Side-chain changes in a minibinder against an HTH cro/C1-type protein

The target is an HTH cro/C1-type domain-containing protein from Neisseriales, possibly just one domain of it.

Target sequence: MKTFQNIDNIRDIRKKLGLNQQEFWSQIGVTQSGGSRYESGRNMPKPVRELLRLVHVEQVDLTKVNHDDMAIATLLKVRHPEIYKTLKKEAKAK

Starting binder sequence: SEIEDYFDFLFFVLQLFQQLVRRFLRGEGAGASESIYFLIRFLFRIIREVIADLEEEVESEEERRFLRRIRRFIDRLFRIVEREYRRLRNQ

Structure prediction before any mutation:
Amino acid sequence: MKTFQNIDNIRDIRKKLGLNQQEFWSQIGVTQSGGSRYESGRNMPKPVRELLRLVHVEQVDLTKVNHDDMAIATLLKVRHPEIYKTLKKEAKAK
Amino acid sequence: SEIEDYFDFLFFVLQLFQQLVRRFLRGEGAGASESIYFLIRFLFRIIREVIADLEEEVESEEERRFLRRIRRFIDRLFRIVEREYRRLRNQ
Repeated sequence: MKTFQNIDNIRDIRKKLGLNQQEFWSQIGVTQSGGSRYESGRNMPKPVRELLRLVHVEQVDLTKVNHDDMAIATLLKVRHPEIYKTLKKEAKAK
Repeated sequence: SEIEDYFDFLFFVLQLFQQLVRRFLRGEGAGASESIYFLIRFLFRIIREVIADLEEEVESEEERRFLRRIRRFIDRLFRIVEREYRRLRNQ
């Protein structure tokens, strides 16, 4: 099957999964309002489409990876303190 | 704004990438090491594409330097992951 899907299919995919817009779109880092716009015809960037396909079409379970990773944060802090401070600031500012 | 939304997406996939890298390097779920590796590789490609898109969109050089730092960071992490994956497959 082709790897790209038309925007016309997204609502059908969501409804077959039994998910509302918040549930569906938040699983791939998109807000409900952003998702509503994609369902209404707004162009979806290729990286967003690829993650949507992985999560909702191929149904790869990402929930097993949502734990906080303090060990990597510690490595960042020690080895790359400038990057750690920048990422920490951006994570909290937004 | 669309750029702010795209930064939010970037940080979301960065968080997933970091957590998968942690899981992989700690050997958690040893039987799943190959599938975790391919997820890391997939997210690595996604993050680089988002960074490239944002580098074309942002107006300040400060933002471009920030994006380049993120790219270099994930490149270093992915090289470590590739080394470890090769080691595990050669056991």

All structures and binding effects here come from computer prediction, and none is measured.

Design 1. From what the model says, changing the binder by F12H and I46V likely diminishes binding. In the starting binder, our first reference, F12 of helix 1 rests on target Q27, I28 and G29, and I46 of helix 2 on target P47 and E50. Both replacements offer less nonpolar surface, but with no reliable pose for this design, their effects cannot be traced.

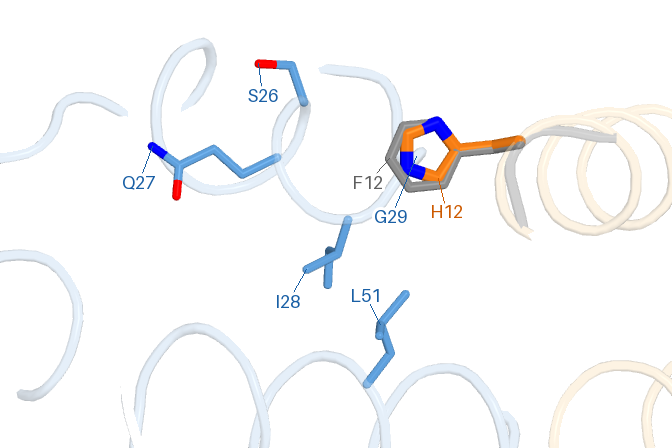
F12H is laid onto the reference pose beside target S26, Q27, I28, G29 and L51, with the old side chain gray, the new one orange and target residues blue. Dashes in these pictures mark polar contacts in a single prediction; the text goes by what most predictions agree on, which may be fewer bonds.

Design 2. This design carries L16H and F42Y, and is predicted to roughly match the reference. In a shifted pose, H16 meets target L62, which leucine only grazed. Y42 still lies against target E50 and L54 and hydrogen-bonds to the E50 backbone, but gives up target L51. Elsewhere, binder E49 gains a salt bridge to target K46, while Q19 and L20 leave target V65. Gains and losses may cancel, and the reference stays.

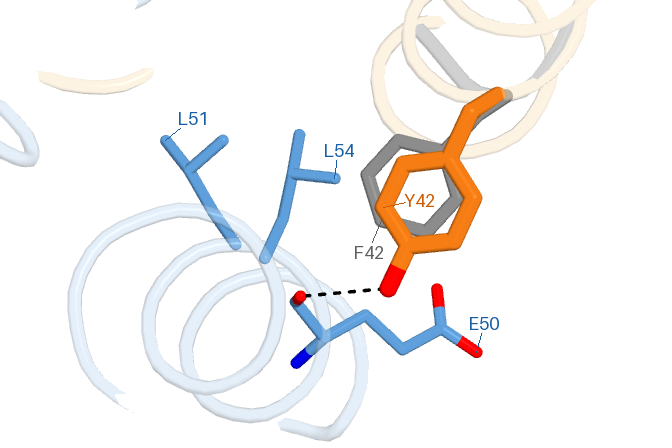
F42Y is shown with target E50, L51 and L54, the old binder laid onto the new pose.

Design 3. Relative to the reference, D8Y, G31A and F38W make a better predicted binder. None of the old residues has a steady target contact. Now Y8 in helix 1 covers target G29 and T31, W38 in helix 2 reaches target L54, and A31 in the loop brushes target A71. The pose shifts, bringing binder L16 onto target L62 and I36 onto target V65. Added burial plausibly explains the gain, and all three changes enter the new reference.

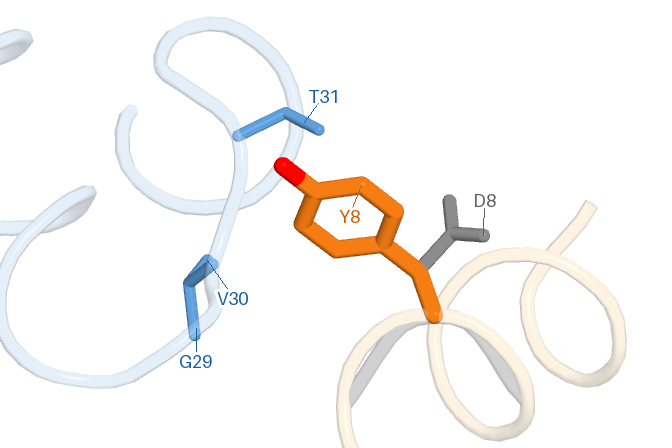
D8Y is shown with target G29, V30 and T31, the old binder laid onto the new pose.

Design 4. The model suggests that F12Y, L16F and E28D together weaken binding. Y12 keeps the phenylalanine's contacts and adds a hydrogen bond to the target Q27 backbone, and F16 stays on target L62. The shorter D28 loses a faint touch with target D68, and binder I36 leaves target V65. These small differences do not clearly explain the decline, but an extra hydrogen bond evidently guarantees nothing.

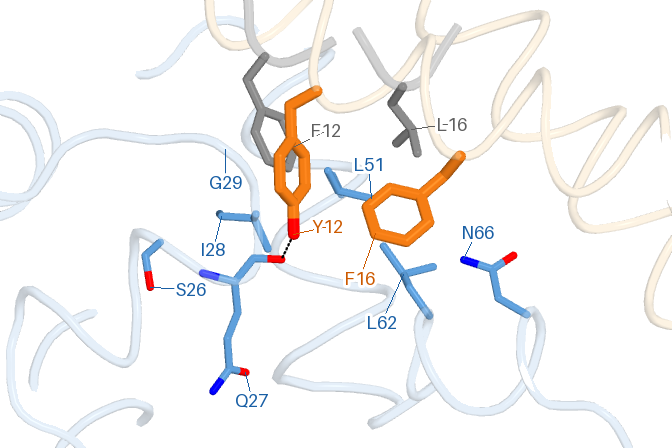
F12Y and L16F are shown with target S26, Q27, I28, G29, L51, L62 and N66.

Design 5. With F12H and E56R, the binder is expected to underperform the reference. H12 stays on target I28 and G29, trading packing against target Q27 for a hydrogen bond to its backbone. Binder position 56 has no steady contact either way. The trade may be unfavorable in this setting, though reversing a charge can also matter from a distance.

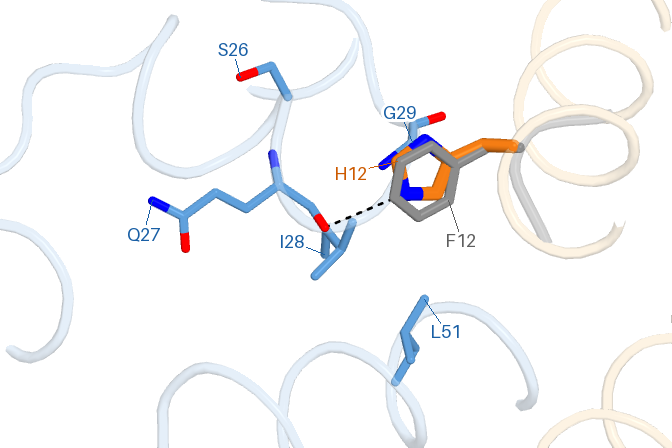
F12H is shown with target S26, Q27, I28, G29 and L51.

Design 6. Compared with the reference, Y8N, F9V and F12Q give a far poorer predicted binder. The three original rings form a continuous patch on helix 1, with F9 alone touching target I28, G29, P47, V48 and L51. Smaller or more polar side chains would probably leave much of that surface uncovered. The model finds no dependable pose.

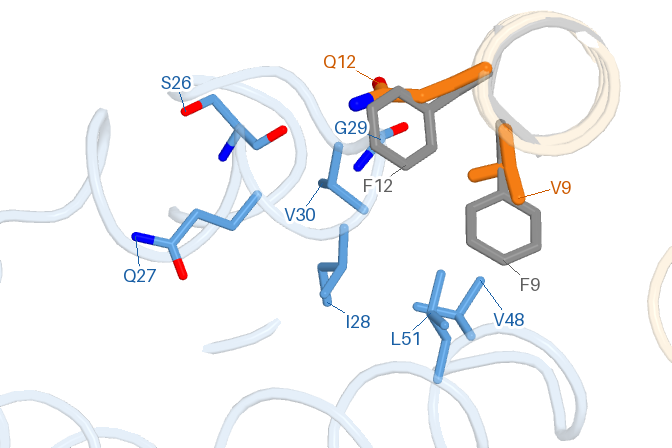
F9V and F12Q are laid onto the reference pose beside target S26, Q27, I28, G29, V30, V48 and L51.

Design 7. According to the model, F9H and L39F likely diminish binding greatly. Histidine brings polar nitrogens to the largely hydrophobic site of binder F9. Phenylalanine adds bulk where L39, in helix 2, fits against target L62 and V65. Either could be disruptive, and the pose is too uncertain to tell them apart.

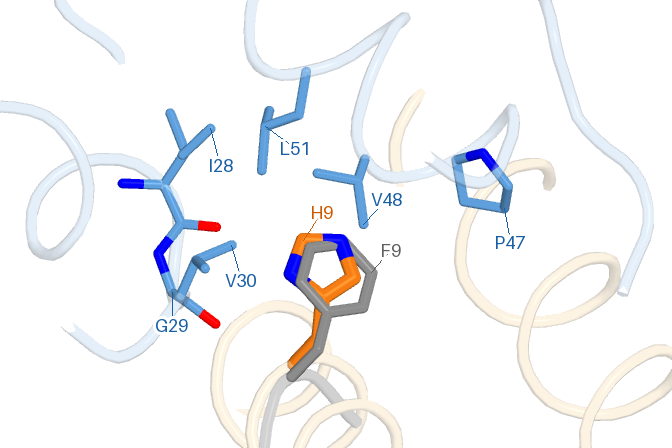
F9H is shown with target I28, G29, V30, P47, V48 and L51.

Design 8. Carrying Y8I and S35G, this design is modelled as about level with the reference. I8 only skims target G29 and T31, where tyrosine packed, and G35 loses serine's slight touch with target M70. Binder F9 also leaves target G29, and I36 leaves target V65. These contacts seem dispensable here, but the reference is kept.

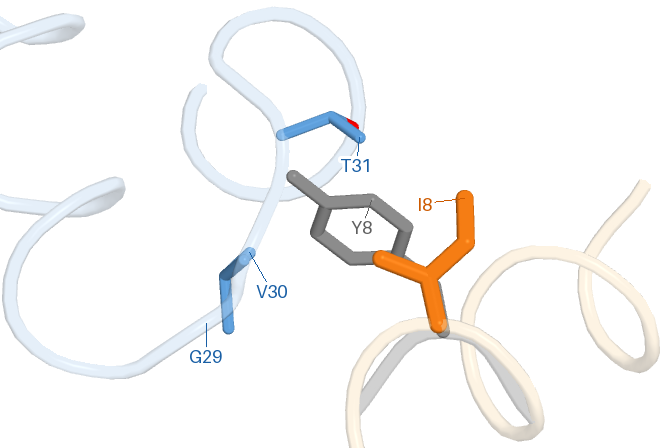
Y8I is shown with target G29, V30 and T31.

Design 9. Against the reference, A31G and A32G yield a roughly equivalent predicted binder. Removing two methyl groups from the loop ends A31's light contact with target A71 and A32's packing on target M70, and the pose shifts. Those contacts apparently contribute little, which suggests that the aromatic changes mattered more in design 3. Neither glycine is carried forward.

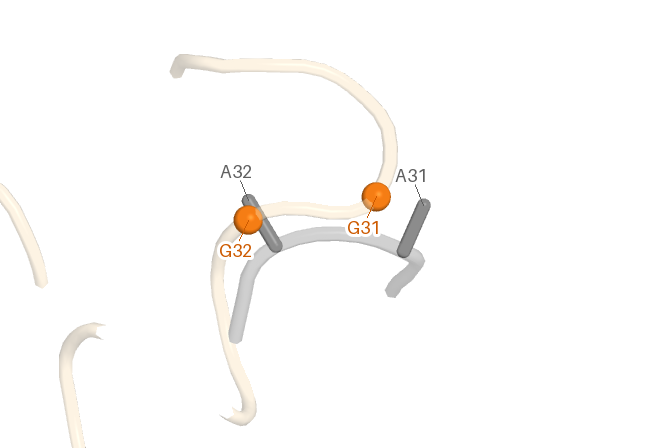
A32G and A31G are shown with the old binder laid onto the new pose, no target residue being close enough to draw.

Design 10. By the model's estimate, F12L and A32K sharply reduce binding. Leucine is hydrophobic but lacks the flat face that F12 presents to target Q27, I28 and G29. Lysine puts a long, charged chain where A32 meets target M70. No credible pose emerges, so both explanations remain conjecture.

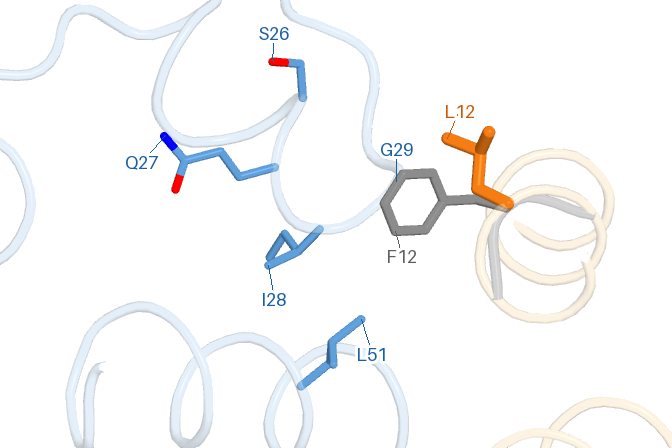
F12L is laid onto the reference pose beside target S26, Q27, I28, G29 and L51.

Design 11. A binder bearing E2R and Y6N is predicted to fall short of the reference. E2, at the start of helix 1, forms a salt bridge with target R42, whereas R2 sets two positive charges close together. N6 hardly reaches target P45, on which tyrosine rested. Repulsion and lost ring-on-proline packing are both plausible costs.

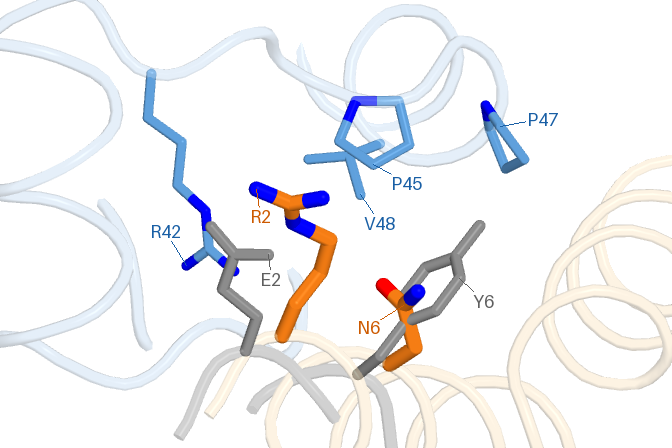
E2R and Y6N are shown with target R42, P45, P47 and V48.

Design 12. Relative to the reference, F9Y and L39K make a much poorer predicted binder. Y9 keeps every phenylalanine contact, adds target V30 and hydrogen-bonds to the target P47 backbone. K39 keeps target L62 but loses V65. The pose shifts, and binder D5 loses its salt bridge to target R42. A charge beside hydrophobic residues may be costly, or the added hydroxyl may displace helix 1.

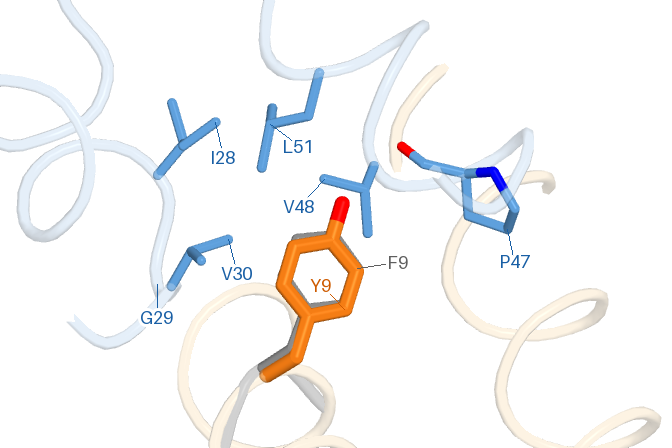
F9Y is shown with target I28, G29, V30, P47, V48 and L51, the old binder laid onto the new pose.

Design 13. From what the model says, Y6Q, R45N and E49R likely lower binding. Q6 loses target P45, and N45 in helix 2 loses the salt bridge to target E50. R49 escapes the like charge of target E50 and reaches target P47, but now lies near the positive target K46. The design thus seems to give up two useful contacts while exchanging one repulsion for another.

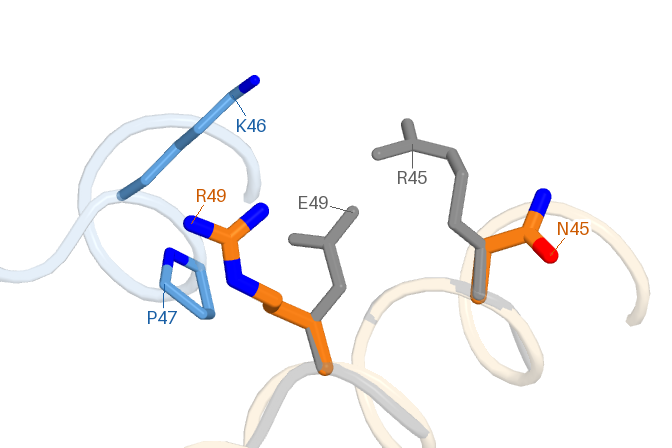
E49R and R45N are shown with target K46 and P47, the old binder laid onto the new pose.

Design 14. This design carries F12D and V13I, and is expected to trail the reference by a wide margin. Aspartate replaces the ring on target Q27, I28 and G29 with a short, charged group that is costly to bury. Isoleucine enlarges a residue that just grazes target L51. The aspartate is the likelier cause, though there is no trustworthy pose to check.

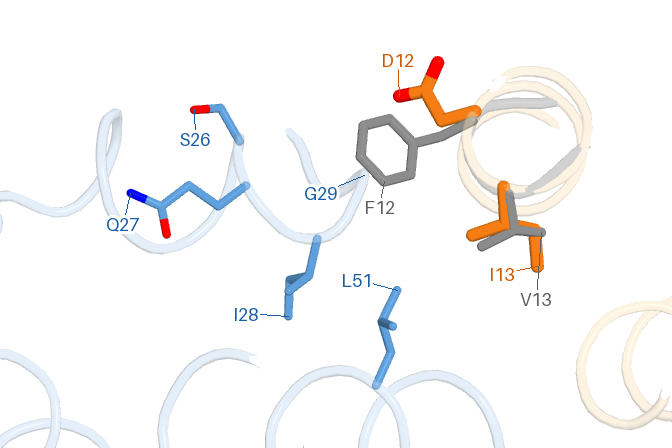
F12D and V13I are laid onto the reference pose beside target S26, Q27, I28, G29 and L51.

Design 15. Compared with the reference, Q19M and S35F produce a better predicted binder. Position 19 in helix 1 has no steady contact before or after. In helix 2, S35 only brushes target M70, while F35 packs against target V60. That hydrophobic contact is the most visible explanation, although methionine may help indirectly. Both changes pass into the new reference.

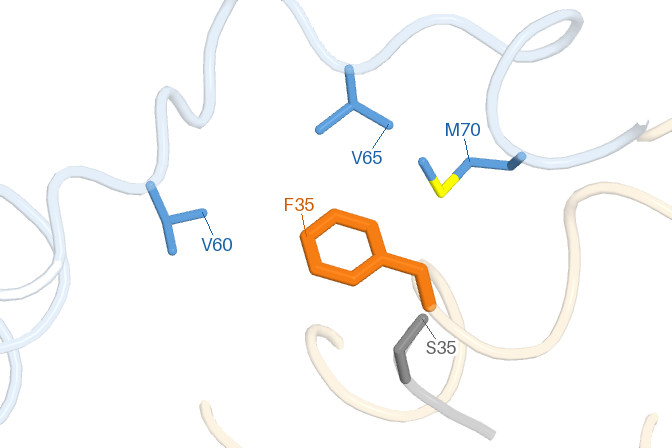
S35F is shown with target V60, V65 and M70.

Design 16. The model indicates that F12V, F35S and I46A greatly weaken binding. V12 retains only target G29, S35 loses target V60, and A46 loses target E50 and scarcely reaches P47. As the pose shifts, salt bridges from binder E2 to target R42 and from binder R45 to target E50 break. Shrinking three hydrophobic side chains probably removes too much support.

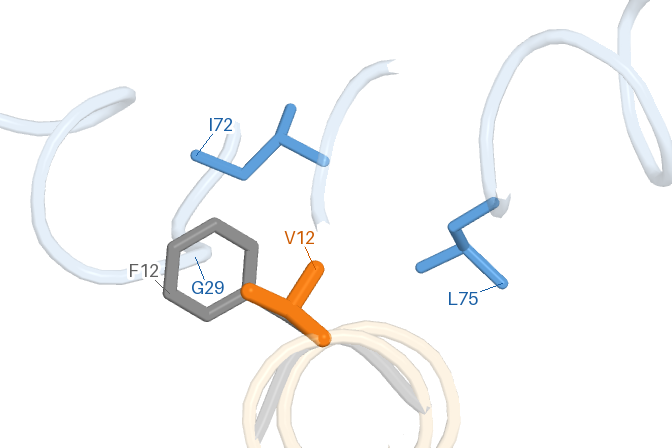
F12V is shown with target G29, I72 and L75, the old binder laid onto the new pose.

Design 17. With F12H and A32G, the binder is predicted to outperform the reference. H12 makes the same contacts as in design 5. A32 has no steady contact in this reference, but G32 lightly touches target H67, M70, A71 and T74. Binder R23 gains hydrogen bonds to the backbone of target T63 and V65, and M19 meets target T63, while W38 leaves target L54. Neither change belonged to an improved design before, so the benefit may depend on their pairing or on M19 and F35. Both join the reference.

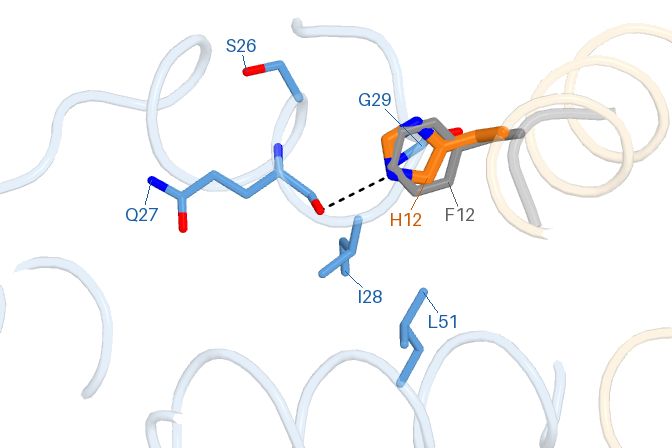
F12H is shown with target S26, Q27, I28, G29 and L51.

Design 18. Against the reference, E2D, G27R and I36D give a far poorer predicted binder. The shorter D2 no longer reaches target R42, and R27 in the loop loses glycine's slight contact with target H67. D36 abandons the packing of I36 on target V65, N66 and H67. The pose shifts, and the new contacts of binder M19 and R23 disappear. Putting a charge at position 36 may unseat this end of the interface.

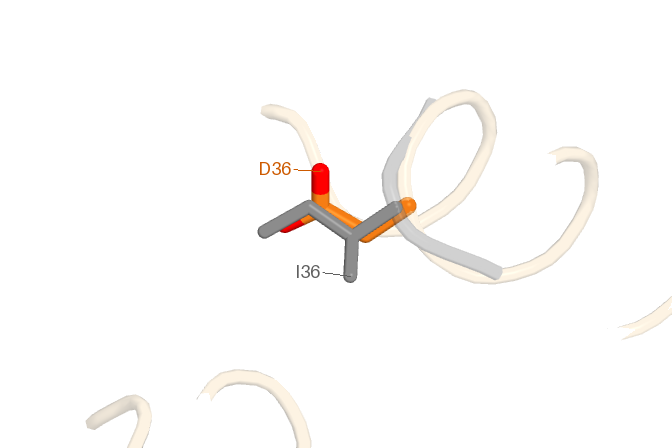
I36D is shown with the old binder laid onto the new pose, no target residue being close enough to draw.

Design 19. According to the model, L20M and I46V likely leave binding about unchanged. M20 packs on target L62 and V65, where leucine only grazed L62, while V46 loosens its hold on target P47 and E50. Binder W38 regains target L54, but M19 leaves target T63. Better packing at one site may offset poorer packing at another, and the reference stays.

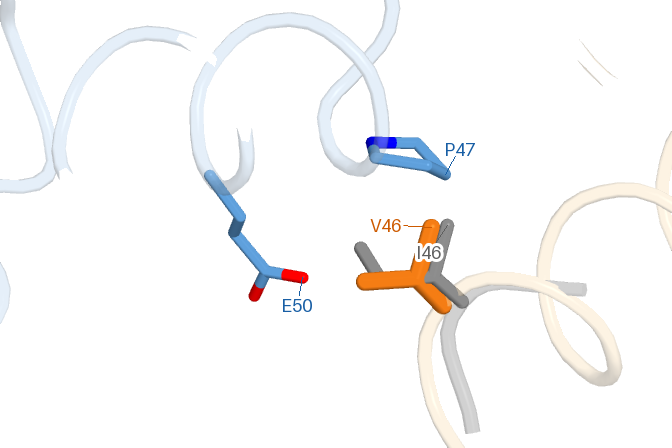
I46V is shown with target P47 and E50.

The best overall is design 17, predicted to bind far better than the starting binder. It carries D8Y, F12H, Q19M, G31A, A32G, S35F and F38W.

Final binder sequence: SEIEDYFYFLFHVLQLFQMLVRRFLRGEGAAGSEFIYWLIRFLFRIIREVIADLEEEVESEEERRFLRRIRRFIDRLFRIVEREYRRLRNQ

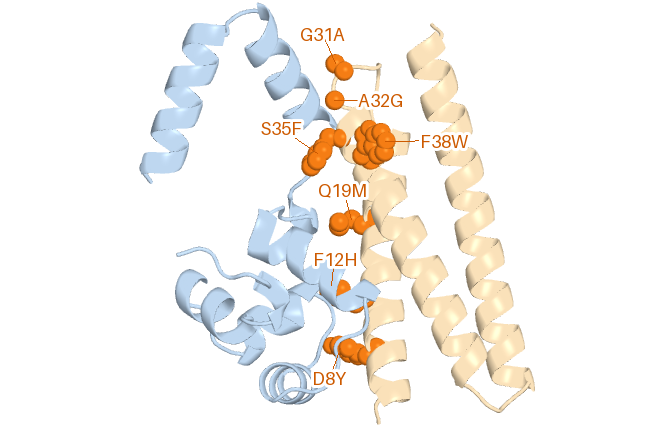
The final complex has the target pale blue, the binder pale orange and the side chains that differ from the start as orange spheres.

The predictions favor hydrophobic coverage of two target regions, although no change was tested alone. In the first, binder F9 lies among target I28, G29, P47, V48 and L51, and every design replacing it is predicted to be far worse. Binder position 12 appears to need a flat ring over target I28 and G29: phenylalanine, or histidine in the final setting, while tyrosine occurs only in a design with weaker predicted binding. Binder Y6, Y8, F42 and I46 surround this core, with some tolerance for isoleucine at 8, tyrosine at 42 and valine at 46.

In the second region, around target L62, V65 and M70, the predictions favor hydrophobic side chains at binder positions 35, 36 and 39. Binder R23 hydrogen-bonds to the target backbone nearby, and the loop carries small residues at 31 and 32. At the edges, the favored charges are acidic binder residues 2 and 5 near target R37 and R42, and a basic residue 45 opposite target E50. The predictions argue against putting charges at binder positions 12, 36 or 39, shrinking several packing residues at once, or counting on an added hydrogen bond alone.